Scientist: The target is a eukaryotic phosphomannomutase: MENHKRTLLLFDVDGTLTASRQNLVAFMGDEKLQSLINFALGYLSNLTLPCKRGTFVEFRNGMINFCPVGRSCSQAERQQFSDLDQKEHIREEMVKHLREKFTADGWEFSIGGQISIDAFPIGWDKRYCLQYLEKDFDTIHFFGDKVEKGGNDHEIYSDPRTIGHRVMNPPDTKKQVLELLSQNGITL

The starting nanobody, numbered sequentially along its chain, is: QVQLQESGGGLVQAGGSLRLSCAASERSFRNGYMGWFRQAPGREREFLAQIFWPIATTYYAESVKDRTTISRDNAKNTVYLEMNNLNADDTGIYFCAARRHSGPPTVEGYEYWGQGTQVTVSS

Structure prediction before any mutation:
């Protein structure tokens, strides 16, 4: 019987925790992508909005963006939709139905900015992966450089499921990792 | 200005069926939920069925789910209620209602109401 404490070192190397559009296709496969896109397009086609413009589905780095009014809308049209959405919760309702149908396929959804919804694989958000990692590891150390409030590493650095370490540059990261390993009786 | 107009009520024989229509005057109702309620004499208004218009997802009160169908028609901007195997307990005023966001299937959860249509079931 093995009762080992397992420690994970999690590093935020520029772009390491985000995935490209091409990685999204390889990871999910075209069948799942078409199933999601077709459902979303059908859903949006049945909405009645003050206006609809163009670009309702857009591939982005590591995710798909769905936009009920269309990304080609003007700033005034964007604000008009945002005001309506605050009252009628159009995006919140769509996310509810998307989650009900597609979570089992490995999709996660979030409200994206003012006018859109983001769809991405479960585990492709920095903090989202912690719920799976904490089941497999007793201790998780996170190393990041933009850990201040407002920085893109702040939330995962500050998450109670991680021990956060602020690093300045690659040599500093190496130094801190070696110190951590030495403190835990590990010599390289 | 916002109007929901029920039609299709009247006298129906026991064992028969009803088909009610609800015409929605505003297209924005098509972004949310439409529901049917009824009120029997001396009783509170009760939920029967609802539909989420964009994807036609339905939900039914347990008491009527095995004989009731709610549906919608985008071209006619209309929601329908069909109920089979009617009996005297189905007599009452049937109301169409609308809400633009998710919430409980209760009278308090619905924001807009039609005037209702009488259904009377004879033996």
């Amino acid at each position: 019987m093995e009762n080992h404490k397992r420690t994970l070192l999690l590093f935020d190397v520029d772009g390491t925790l985000t995935a490209s559009r091409q990685n999204l296709v390889a990871f999910m496969g075209d069948e799942k992508l078409q199933s999601l896109i077709n459902f979303a397009l059908g859903y949006l086609s049945n909405l009645t909005l003050p206006c609809k413009r163009g670009t309702f589905v857009e591939f982005r780095n590591g995710m798909i963006n769905f936009c009920p009014v269309g990304r080609s809308c003007s700033q005034a049209e964007r604000q008009q939709f945002s005001d309506l959405d605050q009252k009628e919760h159009i995006r919140e309702e769509m996310v509810k139905h998307l989650r009900e149908k597609f979570t089992a396929d490995g999709w996660e959804f979030s409200i994206g900015g003012q006018i859109s919804i983001d769809a991405f694989p479960i585990g492709w958000d920095k903090r989202y992966c912690l719920q799976y990692l904490e089941k497999d590891f007793d201790t998780i150390h996170f190393f990041g450089d933009k850990v201040e409030k407002g920085g893109n590493d702040h939330e995962i650095y500050s998450d109670p499921r991680t021990i956060g370490h602020r690093v300045m540059n690659p040599p500093d990261t190496k130094k801190q990792v070696l110190e951590l390993l030495s403190q835990n009786g590990i010599t390289l | 200005q916002v109007q929901l107009q029920e039609s299709g009520g009247g006298l129906v024989q026991a064992g028969g069926s009803l088909r009610l229509s609800c015409a929605a005057s505003e297209r924005s109702f098509r972004n949310g939920y439409m529901g049917w309620f009824r009120q029997a004499p001396g009783r509170e208004r009760e939920f029967l069925a609802q539909i989420f218009w964009p994807i036609a997802t339905t939900y039914y009160a347990e008491s009527v789910k095995d004989r009731t169908t709610i549906s919608r028609d985008n071209a006619k901007n209309t929601v329908y209620l069909e109920m089979n195997n009617l009996n005297a307990d189905d007599t009452g005023i049937y109301f169409c209602a609308a809400r633009r966001h998710s919430g409980p299937p209760t009278v308090e959860g619905y924001e807009y109401w039609g005037q209702g249509t009488q259904v009377t079931v004879s033996s």

Colleague: All structures and outcomes here are computed predictions, with no experimental check.

Scientist: What does N31Q do in the binder's CDR1?

Colleague: It brings a large predicted loss. N31 rests against target L47 and T48 and hydrogen-bonds to the T48 backbone, whereas the mutant has no reliable placement on the target. Glutamine's extra methylene may push the amide past its partner.

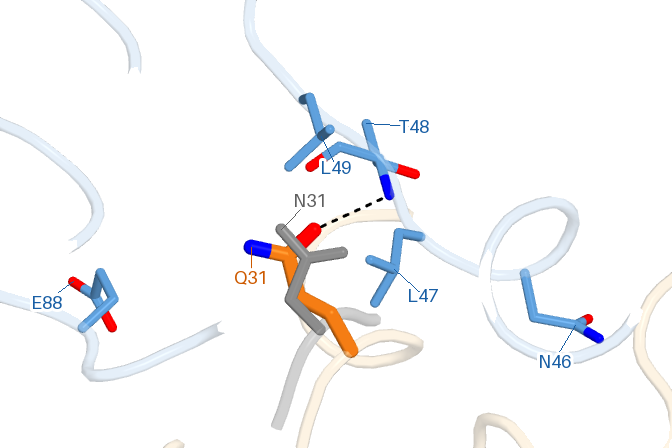
N31Q near target L47 and T48, with the old side chain gray, the new one orange and target residues blue. The close-ups each come from a single predicted structure, whose polar contacts are dashed; the description keeps to bonds found in a majority of the models.

Scientist: Back on the starting design, how about S28N/R30G/Y33R/P54A?

Colleague: That is a much poorer predicted binder, with no dependable pose. Binder S28 and R30 only graze the target, but Y33 hydrogen-bonds to target E93, and P54 lies against target Y43. No single mutation can be blamed.

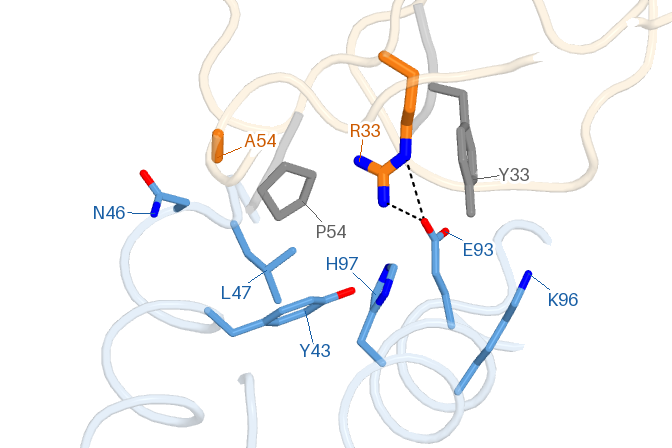
Y33R/P54A with target Y43, N46 and E93.

Scientist: And N31R/F52I/I55L/R100G?

Colleague: The predicted loss is large, and the binding mode becomes uncertain. Besides changing N31, it reshapes F52 and I55, which both meet target Y43 and H97, and removes the arginine paired with target E88. All three binder loops are altered at once.

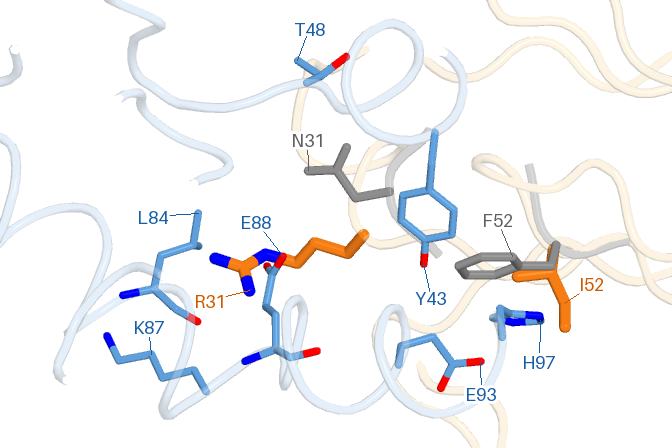
N31R/F52I overlaid on the parent's pose, near target Y43, T48 and H97.

Scientist: What about P54R alone, in CDR2?

Colleague: It makes a far poorer predicted binder, without a credible pose. P54 sits against target Y43 while its backbone hydrogen-bonds to target N46. A long, charged side chain probably suits that spot badly.

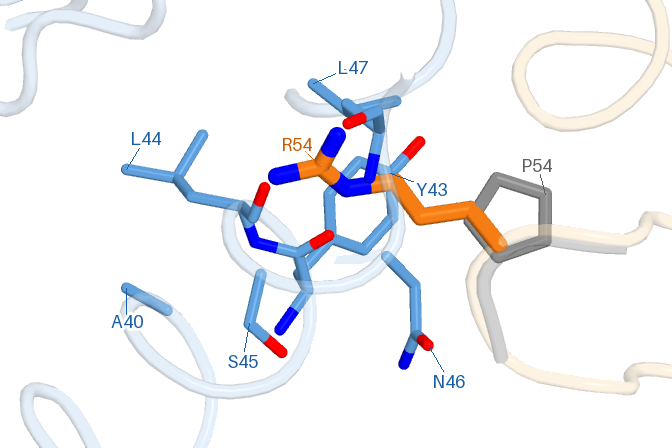
P54R overlaid on the parent's pose, beside target Y43 and N46.

Scientist: How does H101R fare, in CDR3?

Colleague: It gives a predicted gain and becomes the parent. Histidine touches target E88 and H89; arginine keeps the H89 contact and forms a salt bridge with target E92. Its reach and positive charge plausibly suit this acidic patch, although binder Y33 and F52 no longer press against target E93.

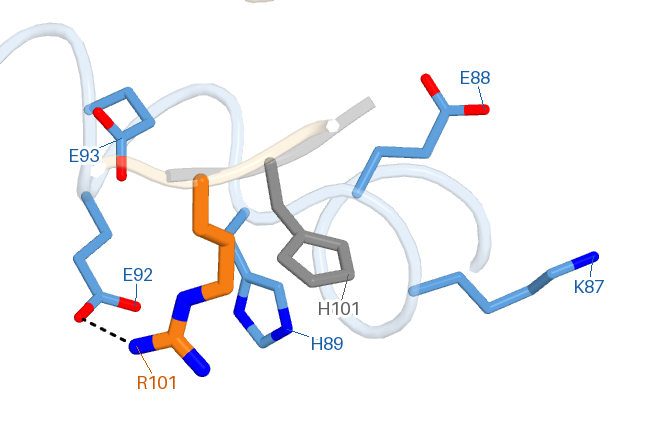
H101R with target E88, H89 and E92.

Scientist: On that parent, what comes of S28T/R30F/P54D/S102D?

Colleague: A large predicted loss, with no settled placement. Binder S102 hydrogen-bonds to target K96 and, through its backbone, to target E93, which might repel an aspartate. P54D also puts a charge by target Y43, so the causes are entangled.

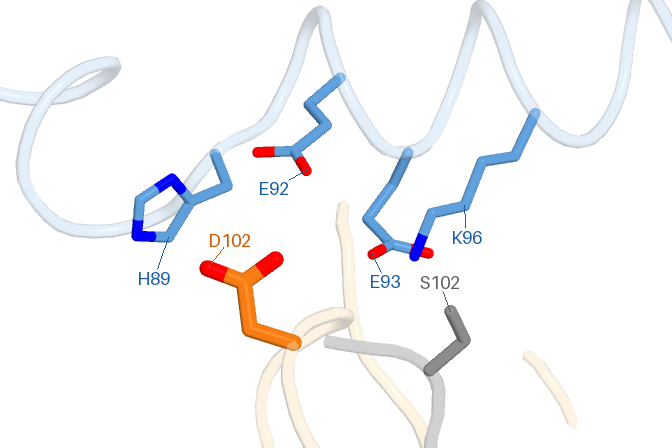
S102D overlaid on the parent's pose, near target E92, E93 and K96.

Scientist: And R27N/P54Y/R101S/S102D?

Colleague: This design is a much poorer predicted binder, and its pose is uncertain. It replaces R27, which contacts target T48, enlarges position 54 and removes the partner of target E92. Making CDR3 more negative beside an acidic helix may contribute.

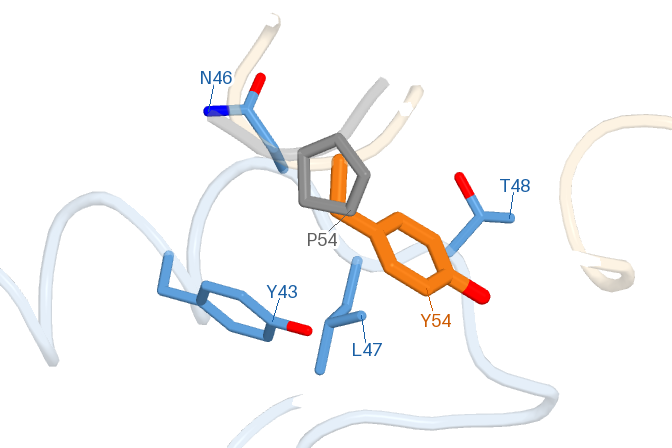
P54Y with target Y43, N46 and L47.

Scientist: What does F52L do by itself?

Colleague: It causes a large predicted loss, leaving no trustworthy pose. In CDR2, F52 lies against the rings of target Y43 and H97. Leucine is hydrophobic too, so the flat aromatic face seems to matter.

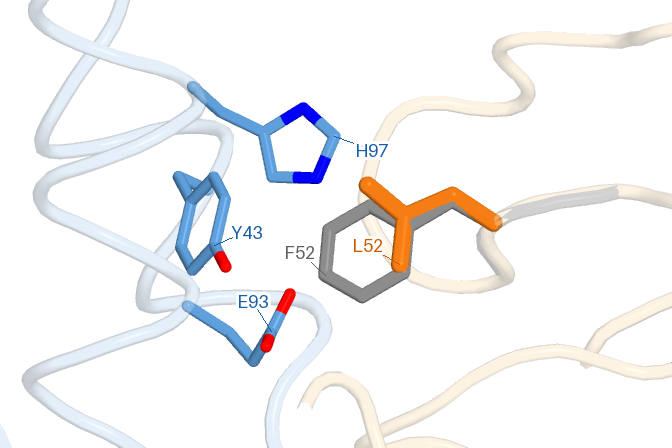
F52L overlaid on the parent's pose, beside target Y43 and H97.

Scientist: And F52S?

Colleague: Again a far poorer predicted binder that cannot be placed reliably. Small, polar serine presumably cannot cover target Y43 and H97 as a ring does.

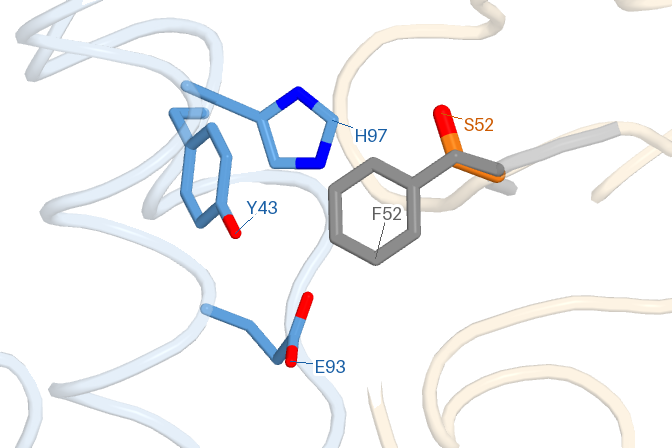
F52S overlaid on the parent's pose, beside target Y43 and H97.

Scientist: How about R27T/N31R/F52Q/R100W?

Colleague: The result is a large predicted loss and no clear binding mode. In the parent, R27 and N31 hold target T48, and R100 pairs with target E88. Losing the F52 ring could be enough, judging by the single mutations, but the others may add to it.

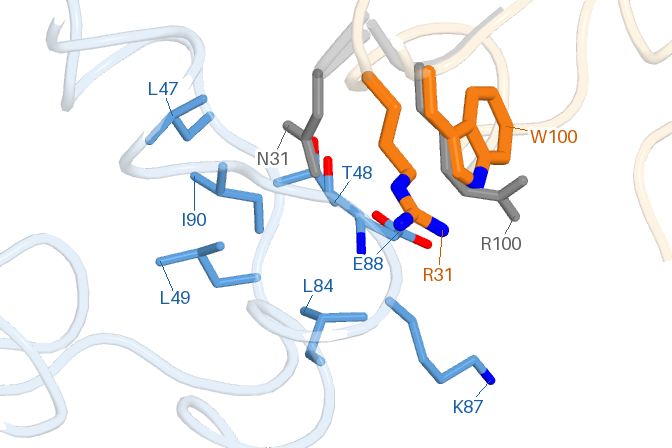
N31R/R100W overlaid on the parent's pose, near target T48 and E88.

Scientist: What happens with Y33T/F52T/I55V/S102M?

Colleague: It is a much poorer predicted binder, with no convincing pose. Binder Y33 hydrogen-bonds to target E93 and H97, and I55 nestles against target F39, Y43 and H97. Shrinking both along with F52 may hollow out the interface, while methionine removes the hydroxyl at 102.

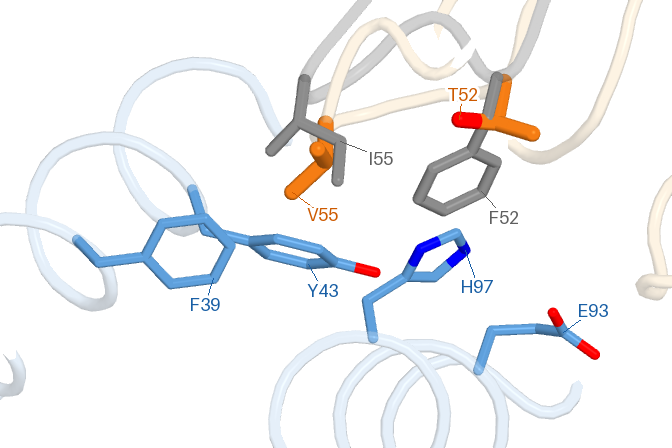
F52T/I55V overlaid on the parent's pose, near target F39, Y43 and H97.

Scientist: And P54I?

Colleague: That is a better predicted binder, and the new parent. Isoleucine keeps the contact with target Y43 and the backbone hydrogen bond to target N46, and adds packing against N46 and L47. Binder framework residue N74 loses its bond to N46. A branched hydrophobic side chain apparently fills this site better than proline, without arginine's length and charge.

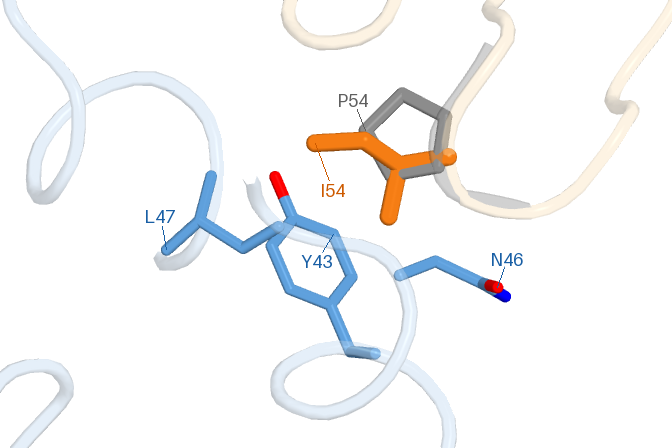
P54I with target Y43, N46 and L47.

Scientist: What does S28T/F52Y/T57D/P104E do?

Colleague: It yields a predicted gain, and all four mutations carry forward. Y52 keeps the ring against target Y43 and H97 and adds a hydrogen bond to Y43, a plausible but unisolated contribution. Binder T28 only brushes target T48, and E104 makes no lasting contact. The gain comes even though D57 sits near the like-charged target E100 and binder R100 loses its packing against target E88.

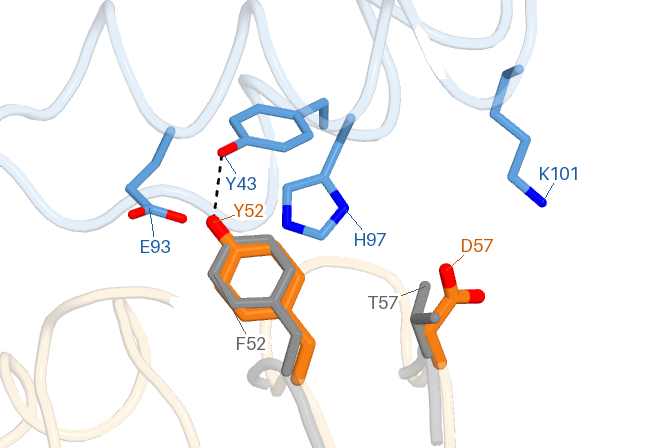
F52Y/T57D with target Y43, H97 and K101.

Scientist: From there, Y33E/Y52W/T106S/V107I?

Colleague: A better predicted binder results and takes over as parent. W52 hydrogen-bonds to target Y43 and H97 and lies against E93 and H97. Binder E33 gives up tyrosine's bonds to those last two, and positions 106 and 107 still make no stable contact. Elsewhere, R101 gains packing against target E93 and S102 a backbone bond to target K96, while I54 loses target L47. The larger ring may help, but it is not tested alone.

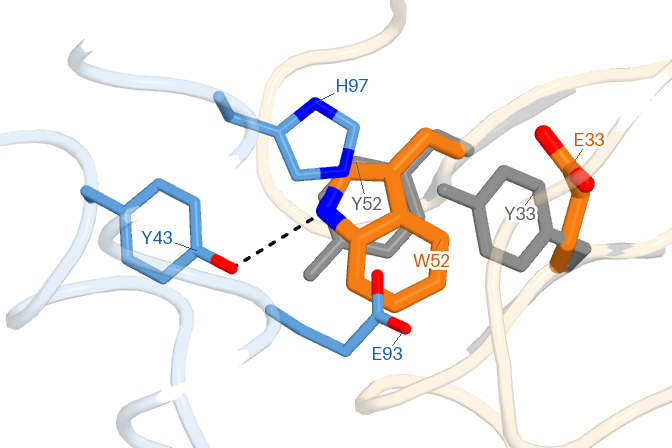
Y33E/Y52W with target Y43, E93 and H97.

Scientist: How about R30K/N31S/D57S/S102I?

Colleague: There is a large predicted loss, and the pose becomes unreliable. D57S removes a charge near target E100, and R30 is peripheral. However, serine at 31 may not reach target T48, and isoleucine at 102 lacks the hydroxyl that bonds to target E93 and K96. Either could outweigh any relief.

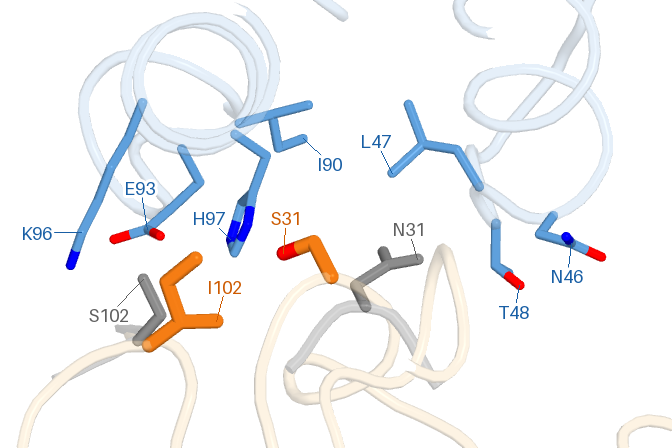
N31S/S102I overlaid on the parent's pose, near target T48, E93 and K96.

Scientist: And the reversion R101H?

Colleague: It is a poorer predicted binder, so arginine stays. R101 leans on target H89 and E93 and forms salt bridges with E92 and E93, whereas histidine scarcely reaches E93. The swap in both directions suggests that a long, positive side chain fits here.

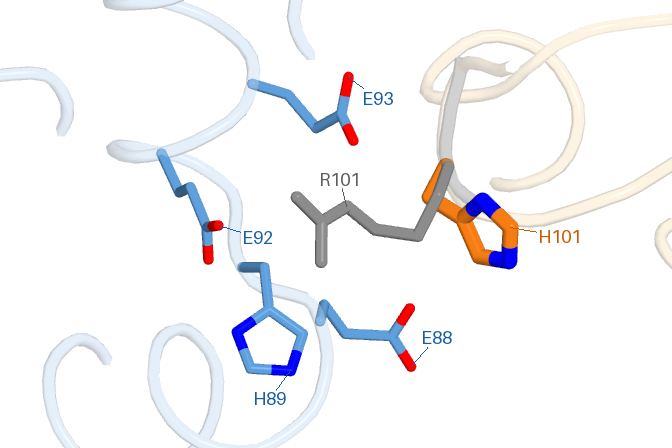
R101H with target H89, E92 and E93.

Scientist: Which design is best overall?

Colleague: The one carrying S28T/Y33E/F52W/P54I/T57D/H101R/P104E/T106S/V107I. It is a far better predicted binder than the start, with moderate confidence in its interface: QVQLQESGGGLVQAGGSLRLSCAASERTFRNGEMGWFRQAPGREREFLAQIWWIIADTYYAESVKDRTTISRDNAKNTVYLEMNNLNADDTGIYFCAARRRSGEPSIEGYEYWGQGTQVTVSS

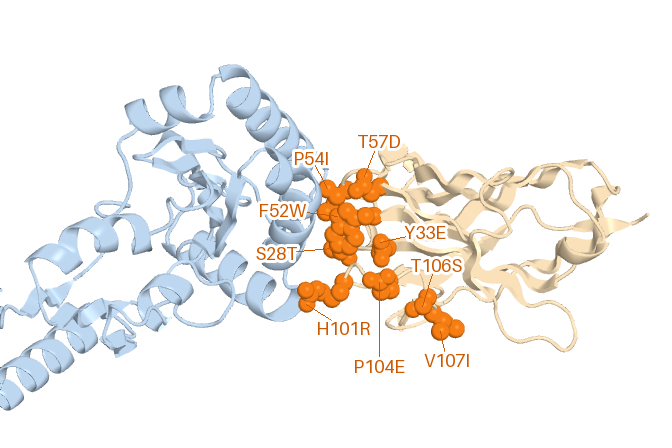
The final complex, with the target pale blue, the binder pale orange and side chains that differ from the start as orange spheres.

Scientist: So what does this target want from a binder?

Colleague: In CDR2, the predictions favor an aromatic ring at 52 and branched hydrophobic residues at 54 and 55, together covering target F39, Y43 and H97. In CDR3, they favor arginines at 100 and 101 facing target E88, E92 and E93, and a small hydrogen-bonding serine at 102 beside target E93 and K96. In CDR1, they favor asparagine at 31 against the target T48 backbone. Single mutations support the choices at 31, 52, 54 and 101; those at 55, 100 and 102 rest on contacts and combined mutations.

The predictions argue against losing the ring at 52, lengthening N31, putting arginine at 54 or giving it up at 101. Less certainly, they also disfavor acidic or bulky residues at 102.